# Shaping a minibinder against a YCII-related protein from Agaricales

Our target is a YCII-related domain-containing protein from Agaricales, possibly a single domain of it: MSSLARPSGKYLFYVHAPDRKEEGTFQKRLSVRPQHLELLKANVADGSVRVAGVMLTEESLHAAQEDRKMIGSTLIWEAESVEEVRKKIESDPYYQNDVWDKEKIVITPLMAATSIP

Our starting design is an 85-residue minibinder: SKFLTPEQKALVQEQAEGLKEQVESIVAEGKETGDPAKARRNFLNFAADAVVGLKLSKEPPEVKEEFKADLRPVLQKMLDEAANQ

Predicted complex (target, then binder):
Amino acid sequence: MSSLARPSGKYLFYVHAPDRKEEGTFQKRLSVRPQHLELLKANVADGSVRVAGVMLTEESLHAAQEDRKMIGSTLIWEAESVEEVRKKIESDPYYQNDVWDKEKIVITPLMAATSIP
Amino acid sequence: SKFLTPEQKALVQEQAEGLKEQVESIVAEGKETGDPAKARRNFLNFAADAVVGLKLSKEPPEVKEEFKADLRPVLQKMLDEAANQ
Repeated sequence: MSSLARPSGKYLFYVHAPDRKEEGTFQKRLSVRPQHLELLKANVADGSVRVAGVMLTEESLHAAQEDRKMIGSTLIWEAESVEEVRKKIESDPYYQNDVWDKEKIVITPLMAATSIP
Repeated sequence: SKFLTPEQKALVQEQAEGLKEQVESIVAEGKETGDPAKARRNFLNFAADAVVGLKLSKEPPEVKEEFKADLRPVLQKMLDEAANQ
């Protein structure tokens, strides 16, 4: 009987956090991004976040860095429970400053079909 | 600054420097949308509020207001420089 637990004894969770569509949200994301990245760096270093990414518009694929349009966040968390992940998400500068659309955030247990970092 | 400690004055500069990459993106967005004044105004206001809310949440209002008053000109200078190269 296979366990869904990782070697750490924890589980994986997919997080999908679209940004709000309210005017000014992009400026707000950029204004707090250094604080978000500082927190993210710490969580990657301690193994809690296995994958982190910013969702982009399709046109951003061919744009210079300063022209990229960020429209949300996607993460894979390693944690003991969905409640732990939710608390971490709710403490994030993007959540607390209404960058993420709180009504559209999804946190779902994940069974990895491939290797992850 | 009358109400800021030396550490808080240093924090103004540290927080502004941490926004350097974001300043470039704000300048680019303003050019693309044709309304650079609006993009910069939104960014300045959000950044000032976010920094005091995240870093100075327990401070009295006069400290928060002075911090924002010191931060805005620094960010504005960075925006001006990025817009001119």

Let's begin with the site. The target offers a helical stretch from Phe26 to Glu38, with nonpolar surface at Phe26, Leu30 and Pro34 set among polar and charged side chains. Beside it lies a second, largely charged segment, from Gln65 to Met70.

The binder meets this surface with two helices. On the first, Leu19, Gln22 and Ile26 lie along the target helix, around its Leu30 and Pro34. On the second, Phe43 and Phe46 rest against the same region, and Lys55 pairs with target Glu38.

Every structure here is a model, and every binding outcome is a prediction drawn from those models, with nothing measured. In each round we change the binder and compare the variant with the incumbent, the best design so far.

## Round 1

We first change leucine 19 to tyrosine, on the binder's first helix. The variant ranks far higher and becomes the incumbent.

Leucine rests against target Ser31 and Pro34. Tyrosine keeps that packing and adds hydrogen bonds to the target's Ser31 backbone and Gln35. A ring with a polar tip plausibly suits a spot where proline sits beside polar groups. The surroundings adjust too: binder Glu21 gains a salt bridge to target Arg33, while binder Gln15 releases target Gln35.

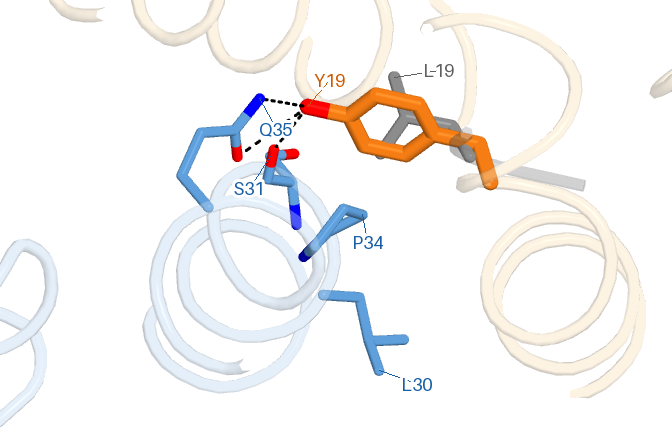
Leucine 19 to tyrosine, with the old side chain gray, the new one orange, and target Leu30, Ser31, Pro34 and Gln35 blue. Throughout, dashed lines are the polar contacts of just the one model drawn; some don't hold up in repeat predictions, and the text doesn't count them.

## Round 2

Next come glutamate 21 to tyrosine and glutamate 32 to alanine. Together they rank far lower, so the incumbent stays.

Binder Glu21 has a salt bridge to target Arg33 and a hydrogen bond to target Gln65, whereas tyrosine finds no lasting partner. Farther along the first helix, alanine gives up the salt bridge to target Lys69. Lost charge pairing may be the cost, but we cannot divide it between the changes.

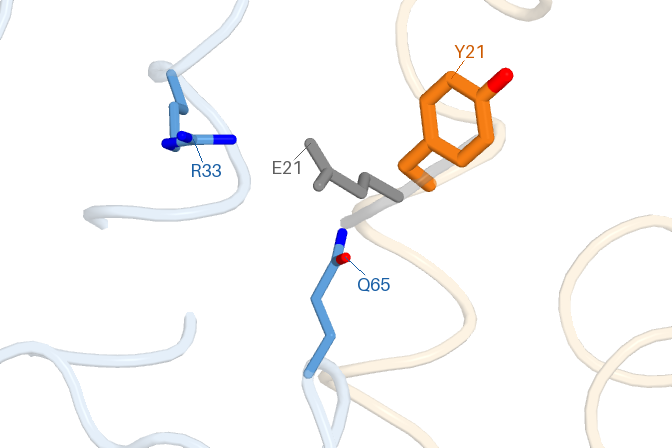
Glutamate 21 to tyrosine, beside target Arg33 and Gln65.

## Round 3

Changing glutamate 24 to lysine leaves the ranking about level, and we keep the incumbent. Either side chain only grazes target Glu66, which may be why reversing the charge matters so little. Binder Glu21 loses its salt bridge to target Arg33 without evident cost.

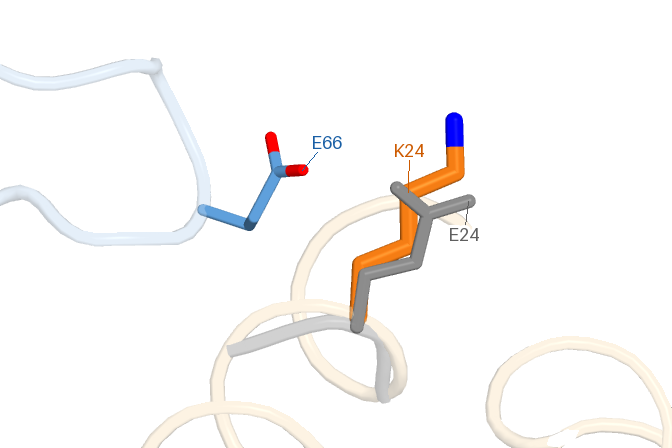
Glutamate 24 to lysine, near target Glu66.

## Round 4

On the second helix, we change phenylalanine 46 to tryptophan. This ranks far lower and is set aside.

Phenylalanine lies against target Lys28 and Ser31. With tryptophan, the model yields no reliable arrangement of the complex. The larger ring may be hard to accommodate in this design, but we have no trustworthy contacts to tell us.

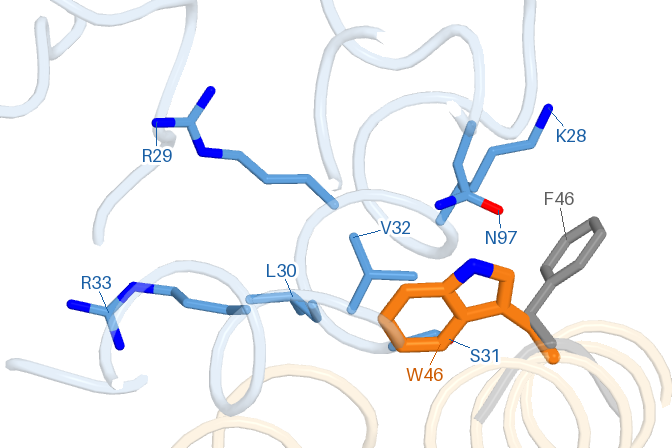
Phenylalanine 46 to tryptophan, laid onto the earlier design's pose, near target Lys28, Ser31 and Val32.

## Round 5

Now we pair serine 25 to methionine with glutamate 32 to arginine. The result ranks higher, and we carry both forward.

Serine reaches only target Leu30. Methionine, long and flexible, also reaches target Phe26, Glu66, Arg68 and Met70, spanning the two segments of the site. Arginine trades the salt bridge with target Lys69 for a hydrogen bond to the backbone of target Asp67, although it brings like charges together. The added packing is an attractive explanation, but neither change is tested alone.

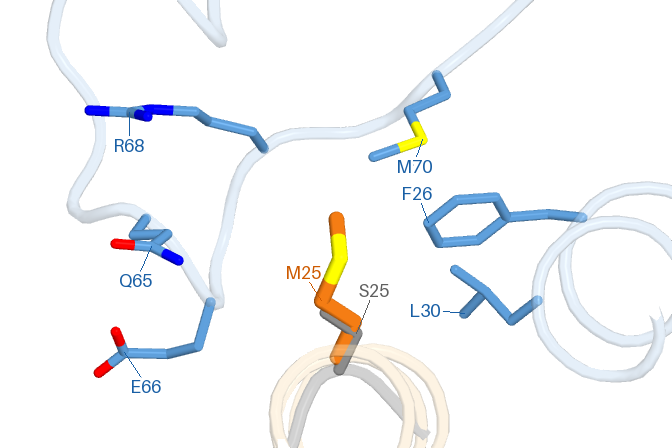
Serine 25 to methionine, among target Phe26, Leu30, Glu66, Arg68 and Met70.

## Round 6

With isoleucine 26 to glutamine and phenylalanine 46 to tyrosine, the design ranks lower, and we keep neither.

Isoleucine fits against target Gln27 and Leu30, which the more polar glutamine hardly reaches. Tyrosine holds on to target Lys28 and adds Ser31, while binder Lys38 loses its salt bridge to target Glu23. Thinner packing at binder position 26 is a reasonable suspect, though the tyrosine could contribute.

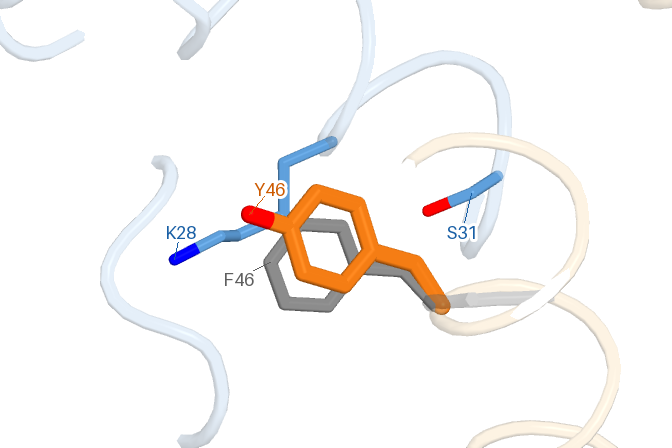
Phenylalanine 46 to tyrosine, beside target Lys28 and Ser31.

## Round 7

What about glutamate 21 to proline with glutamine 22 to tyrosine? The variant ranks about the same, and the incumbent remains.

Proline abandons the polar links to target Arg33 and Gln65. Tyrosine covers target Leu30, Arg33 and Pro34 as glutamine does, and adds a hydrogen bond to that arginine. One change may offset the other, or those links may simply matter little.

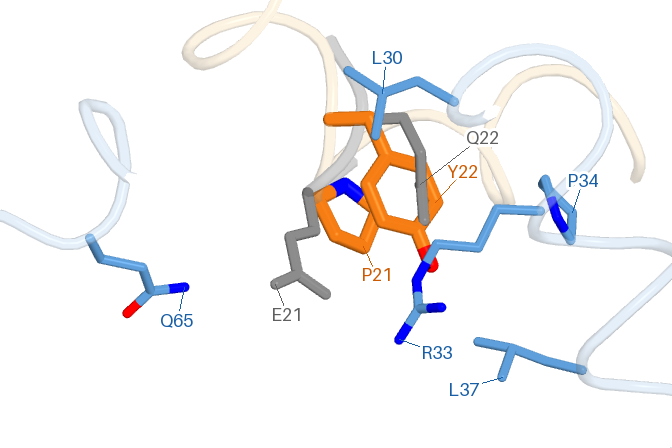
Glutamine 22 to tyrosine and glutamate 21 to proline, with target Leu30, Arg33, Pro34 and Gln65.

## Round 8

We change glutamine 22 to isoleucine and glutamate 29 to isoleucine. The pair ranks lower and is dropped.

Binder position 22 keeps its neighbors. At position 29, isoleucine touches target Phe26 and Gln27 but cannot replace glutamate's salt bridge to target Lys69. The salt bridge from binder Glu21 and the hydrogen bond from binder Arg32 also disappear, so the extra nonpolar surface perhaps fails to repay the polar losses.

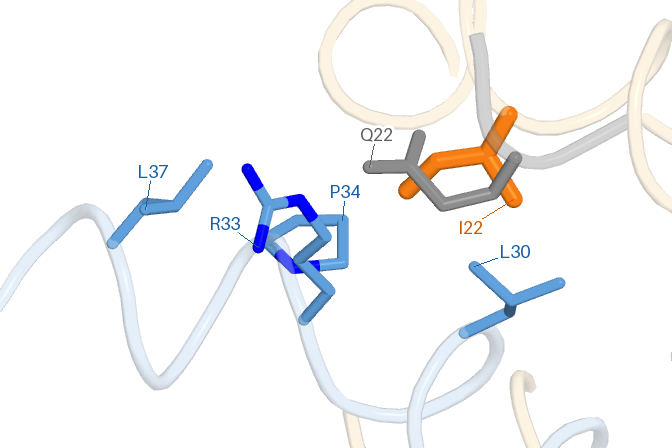
Glutamine 22 to isoleucine, with target Leu30, Arg33, Pro34 and Leu37.

## Round 9

Taking glycine 18 to methionine produces roughly a tie, so glycine stays. Methionine turns a glancing approach to target Pro34 into real packing, yet the rest of the interface is unaltered. An added contact does not necessarily improve predicted binding.

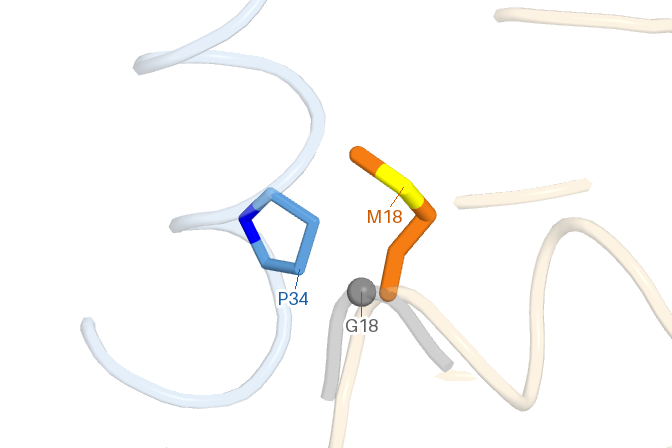
Glycine 18 to methionine, next to target Pro34.

## Round 10

Here we change arginine 32 to proline. It ranks lower, and we retain arginine.

The hydrogen bond to the target's Asp67 backbone goes, and proline offers no stable contact in return. Binder Glu29 and Lys38 also lose their salt bridges to target Lys69 and Glu23. Proline lacks the backbone hydrogen that a helix uses, so it may disturb the local structure.

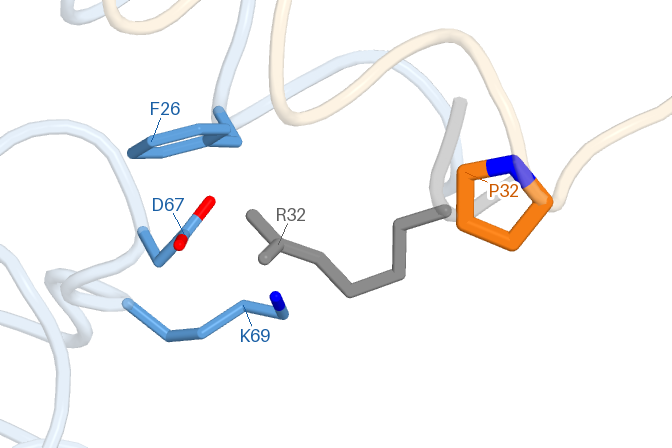
Arginine 32 to proline, near target Phe26, Asp67 and Lys69.

## Round 11

Two familiar changes now meet: glutamate 21 to proline and glutamate 24 to lysine. The ranking hardly moves, and the incumbent holds.

Lysine still just brushes target Glu66, and proline again forfeits the links to target Arg33 and Gln65. With no tyrosine at binder position 22 to compensate, this suggests that binder Glu21 is dispensable here.

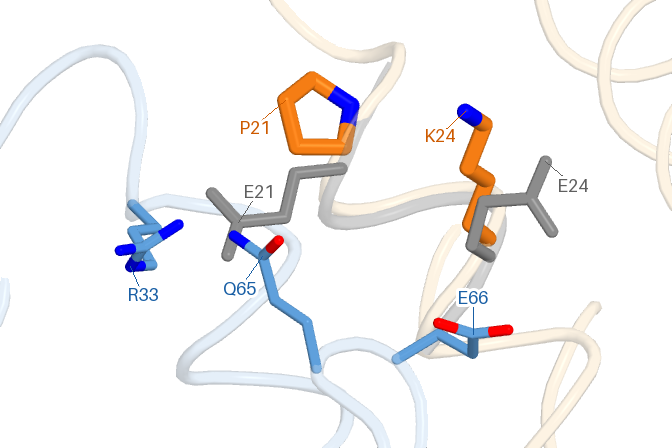
Glutamate 21 to proline and glutamate 24 to lysine, with target Arg33, Gln65 and Glu66.

## Round 12

Combining glutamine 22 to phenylalanine with lysine 55 to histidine gives a lower rank, so neither survives.

Phenylalanine meets the same target residues as glutamine. On the second helix, the shorter, mostly uncharged histidine reduces the salt bridge with target Glu38 to a hydrogen bond. Binder Glu21 also loses its polar links, and binder Ile26 leaves target Gln27. Either change could be responsible.

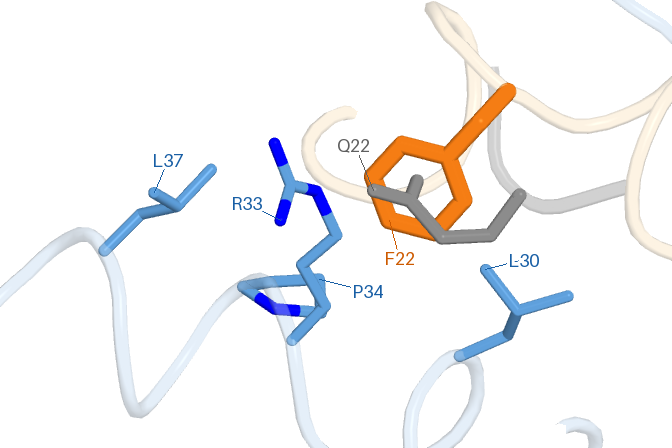
Glutamine 22 to phenylalanine, with target Leu30, Arg33, Pro34 and Leu37.

## Round 13

We try glutamate 29 to tyrosine. It ranks about even with the incumbent, which stays in place.

Tyrosine preserves the contact with target Phe26 and exchanges the salt bridge to target Lys69 for packing and a hydrogen bond with target Gln27. That looks like a fair trade between polar partners.

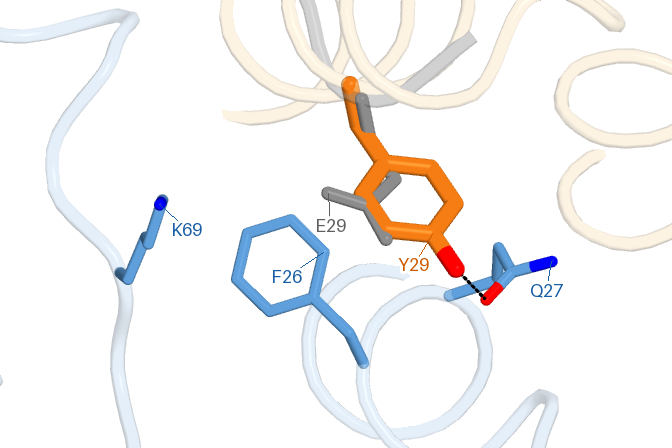
Glutamate 29 to tyrosine, among target Phe26, Gln27 and Lys69.

## Round 14

When we change glutamine 22 to arginine, the design ranks far lower and is discarded.

Glutamine sits against target Leu30, Arg33 and Pro34, but the arginine variant cannot be placed with confidence. A positive charge beside target Arg33 could be repelled, although that is an inference from chemistry alone.

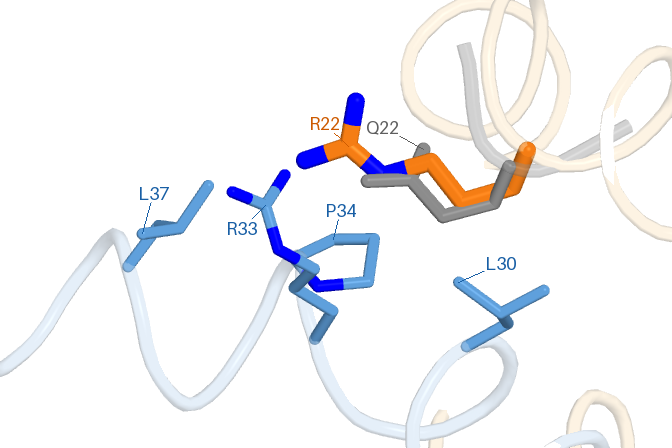
Glutamine 22 to arginine, with target Leu30, Arg33, Pro34 and Leu37.

## Round 15

We return to phenylalanine 46 to tryptophan. This time it ranks higher and gives us a new incumbent.

Here phenylalanine touches only target Lys28, while the broader ring also covers target Gln27. The backbone of binder Phe43 regains a hydrogen bond to target Ser31. Only binder Met25 and Arg32 distinguish this variant from that of round 4, so they may seat the binder in a way that admits tryptophan.

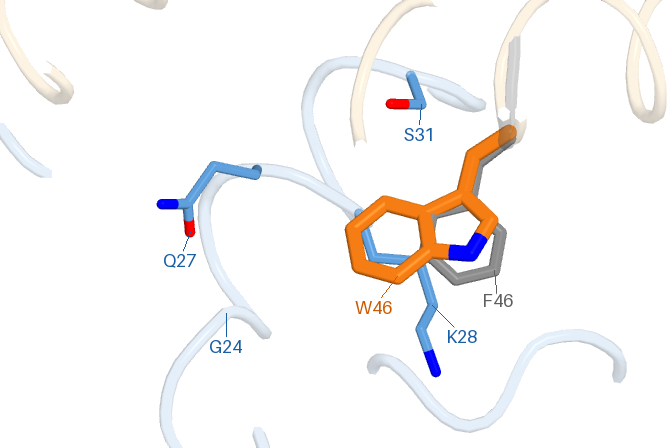
Phenylalanine 46 to tryptophan, with target Gly24, Gln27, Lys28 and Ser31.

## Round 16

On this incumbent we repeat glutamate 24 to lysine. The rank is essentially unchanged, and glutamate stays. Both side chains remain at the fringe of target Glu66. The hydrogen bond from binder Phe43 disappears, which suggests that it alone does not explain the previous round.

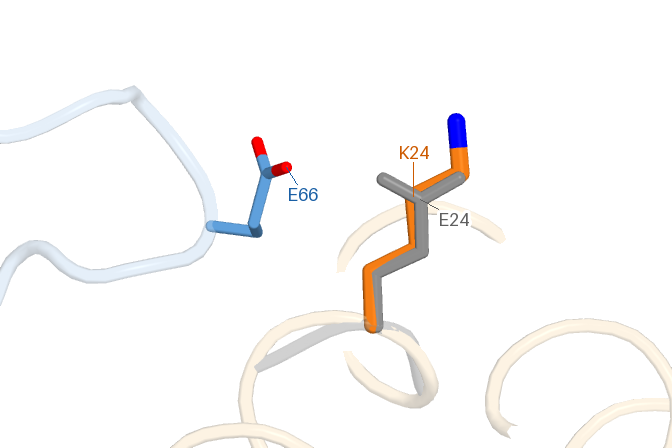
Glutamate 24 to lysine, beside target Glu66.

## Round 17

Next are glutamine 22 to glutamate and glycine 53 to leucine. This combination ranks lower, and we leave it behind.

Glutamate keeps the packing and gains a salt bridge to target Arg33, while binder Met25 slips away from target Arg68. Binder position 53, on the second helix, has no persistent target contact either way. The contacts do not clearly explain this result.

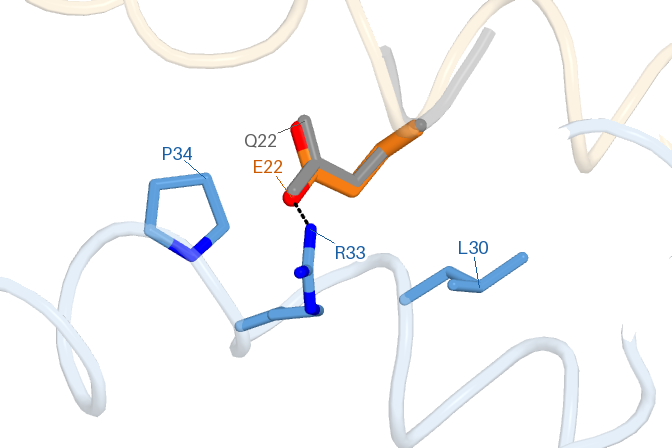
Glutamine 22 to glutamate, with target Leu30, Arg33 and Pro34.

## Round 18

We change tyrosine 19 to tryptophan and glutamate 24 to histidine. The variant ranks lower, leaving the incumbent in place.

Tryptophan hydrogen-bonds to the target backbone at Leu30 and Ser31, but lacks tyrosine's hydrogen bond to target Gln35. Binder Gln22 and Phe43 lose their packing against target Pro34 and Leu30, respectively. Histidine, like glutamate, scarcely meets target Glu66, so the bulkier ring is the likelier cause, though it is not isolated.

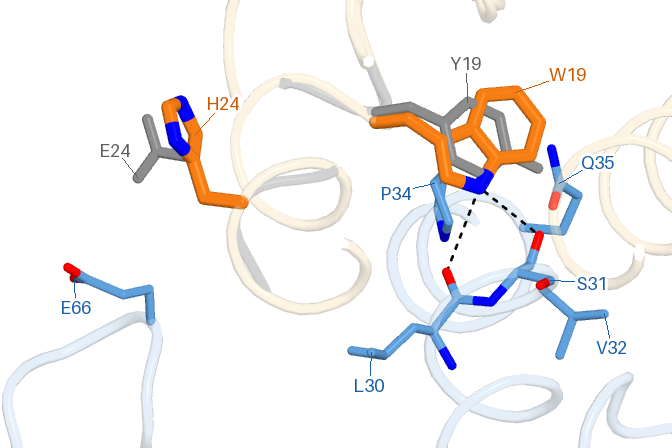
Tyrosine 19 to tryptophan and glutamate 24 to histidine, with target Leu30, Ser31, Pro34, Gln35 and Glu66.

## What this target wants from a binder

Our best design overall comes from round 15: SKFLTPEQKALVQEQAEGYKEQVEMIVAEGKRTGDPAKARRNFLNWAADAVVGLKLSKEPPEVKEEFKADLRPVLQKMLDEAANQ

It carries Tyr19, Met25, Arg32 and Trp46, ranks far higher than the start, and has a confidently predicted interface.

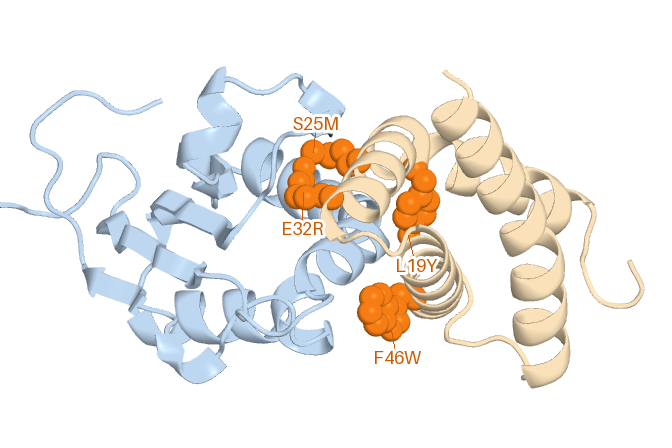
The final complex, with the target pale blue, the binder pale orange, and side chains that differ from the start as orange spheres.

So what do the predictions favor? The clearest preference is tyrosine at binder position 19, combining packing on target Pro34 with hydrogen bonds to target Ser31 and Gln35. Binder Met25 and Arg32 are favored as a pair, one spanning the site's two segments and the other reaching the target backbone. With that pair present, tryptophan is preferred at binder position 46, over target Gln27 and Lys28.

Around them, the favored binder keeps neutral Gln22 and nonpolar Ile26 and Phe43 against target Leu30, and positive Lys55 opposite target Glu38. Binder position 29 accepts glutamate or tyrosine, each able to touch target Phe26 and find a polar partner. Binder positions 18 and 24 appear tolerant, as does position 21 toward proline.

The predictions argue against arginine at binder position 22 and proline at 32. More tentatively, since the changes come in pairs, they discourage a larger ring at 19 and a polar side chain at 26. They favor broad packing along the target helix with polar partners at its edges, and extra bulk only where the rest of the binder accommodates it.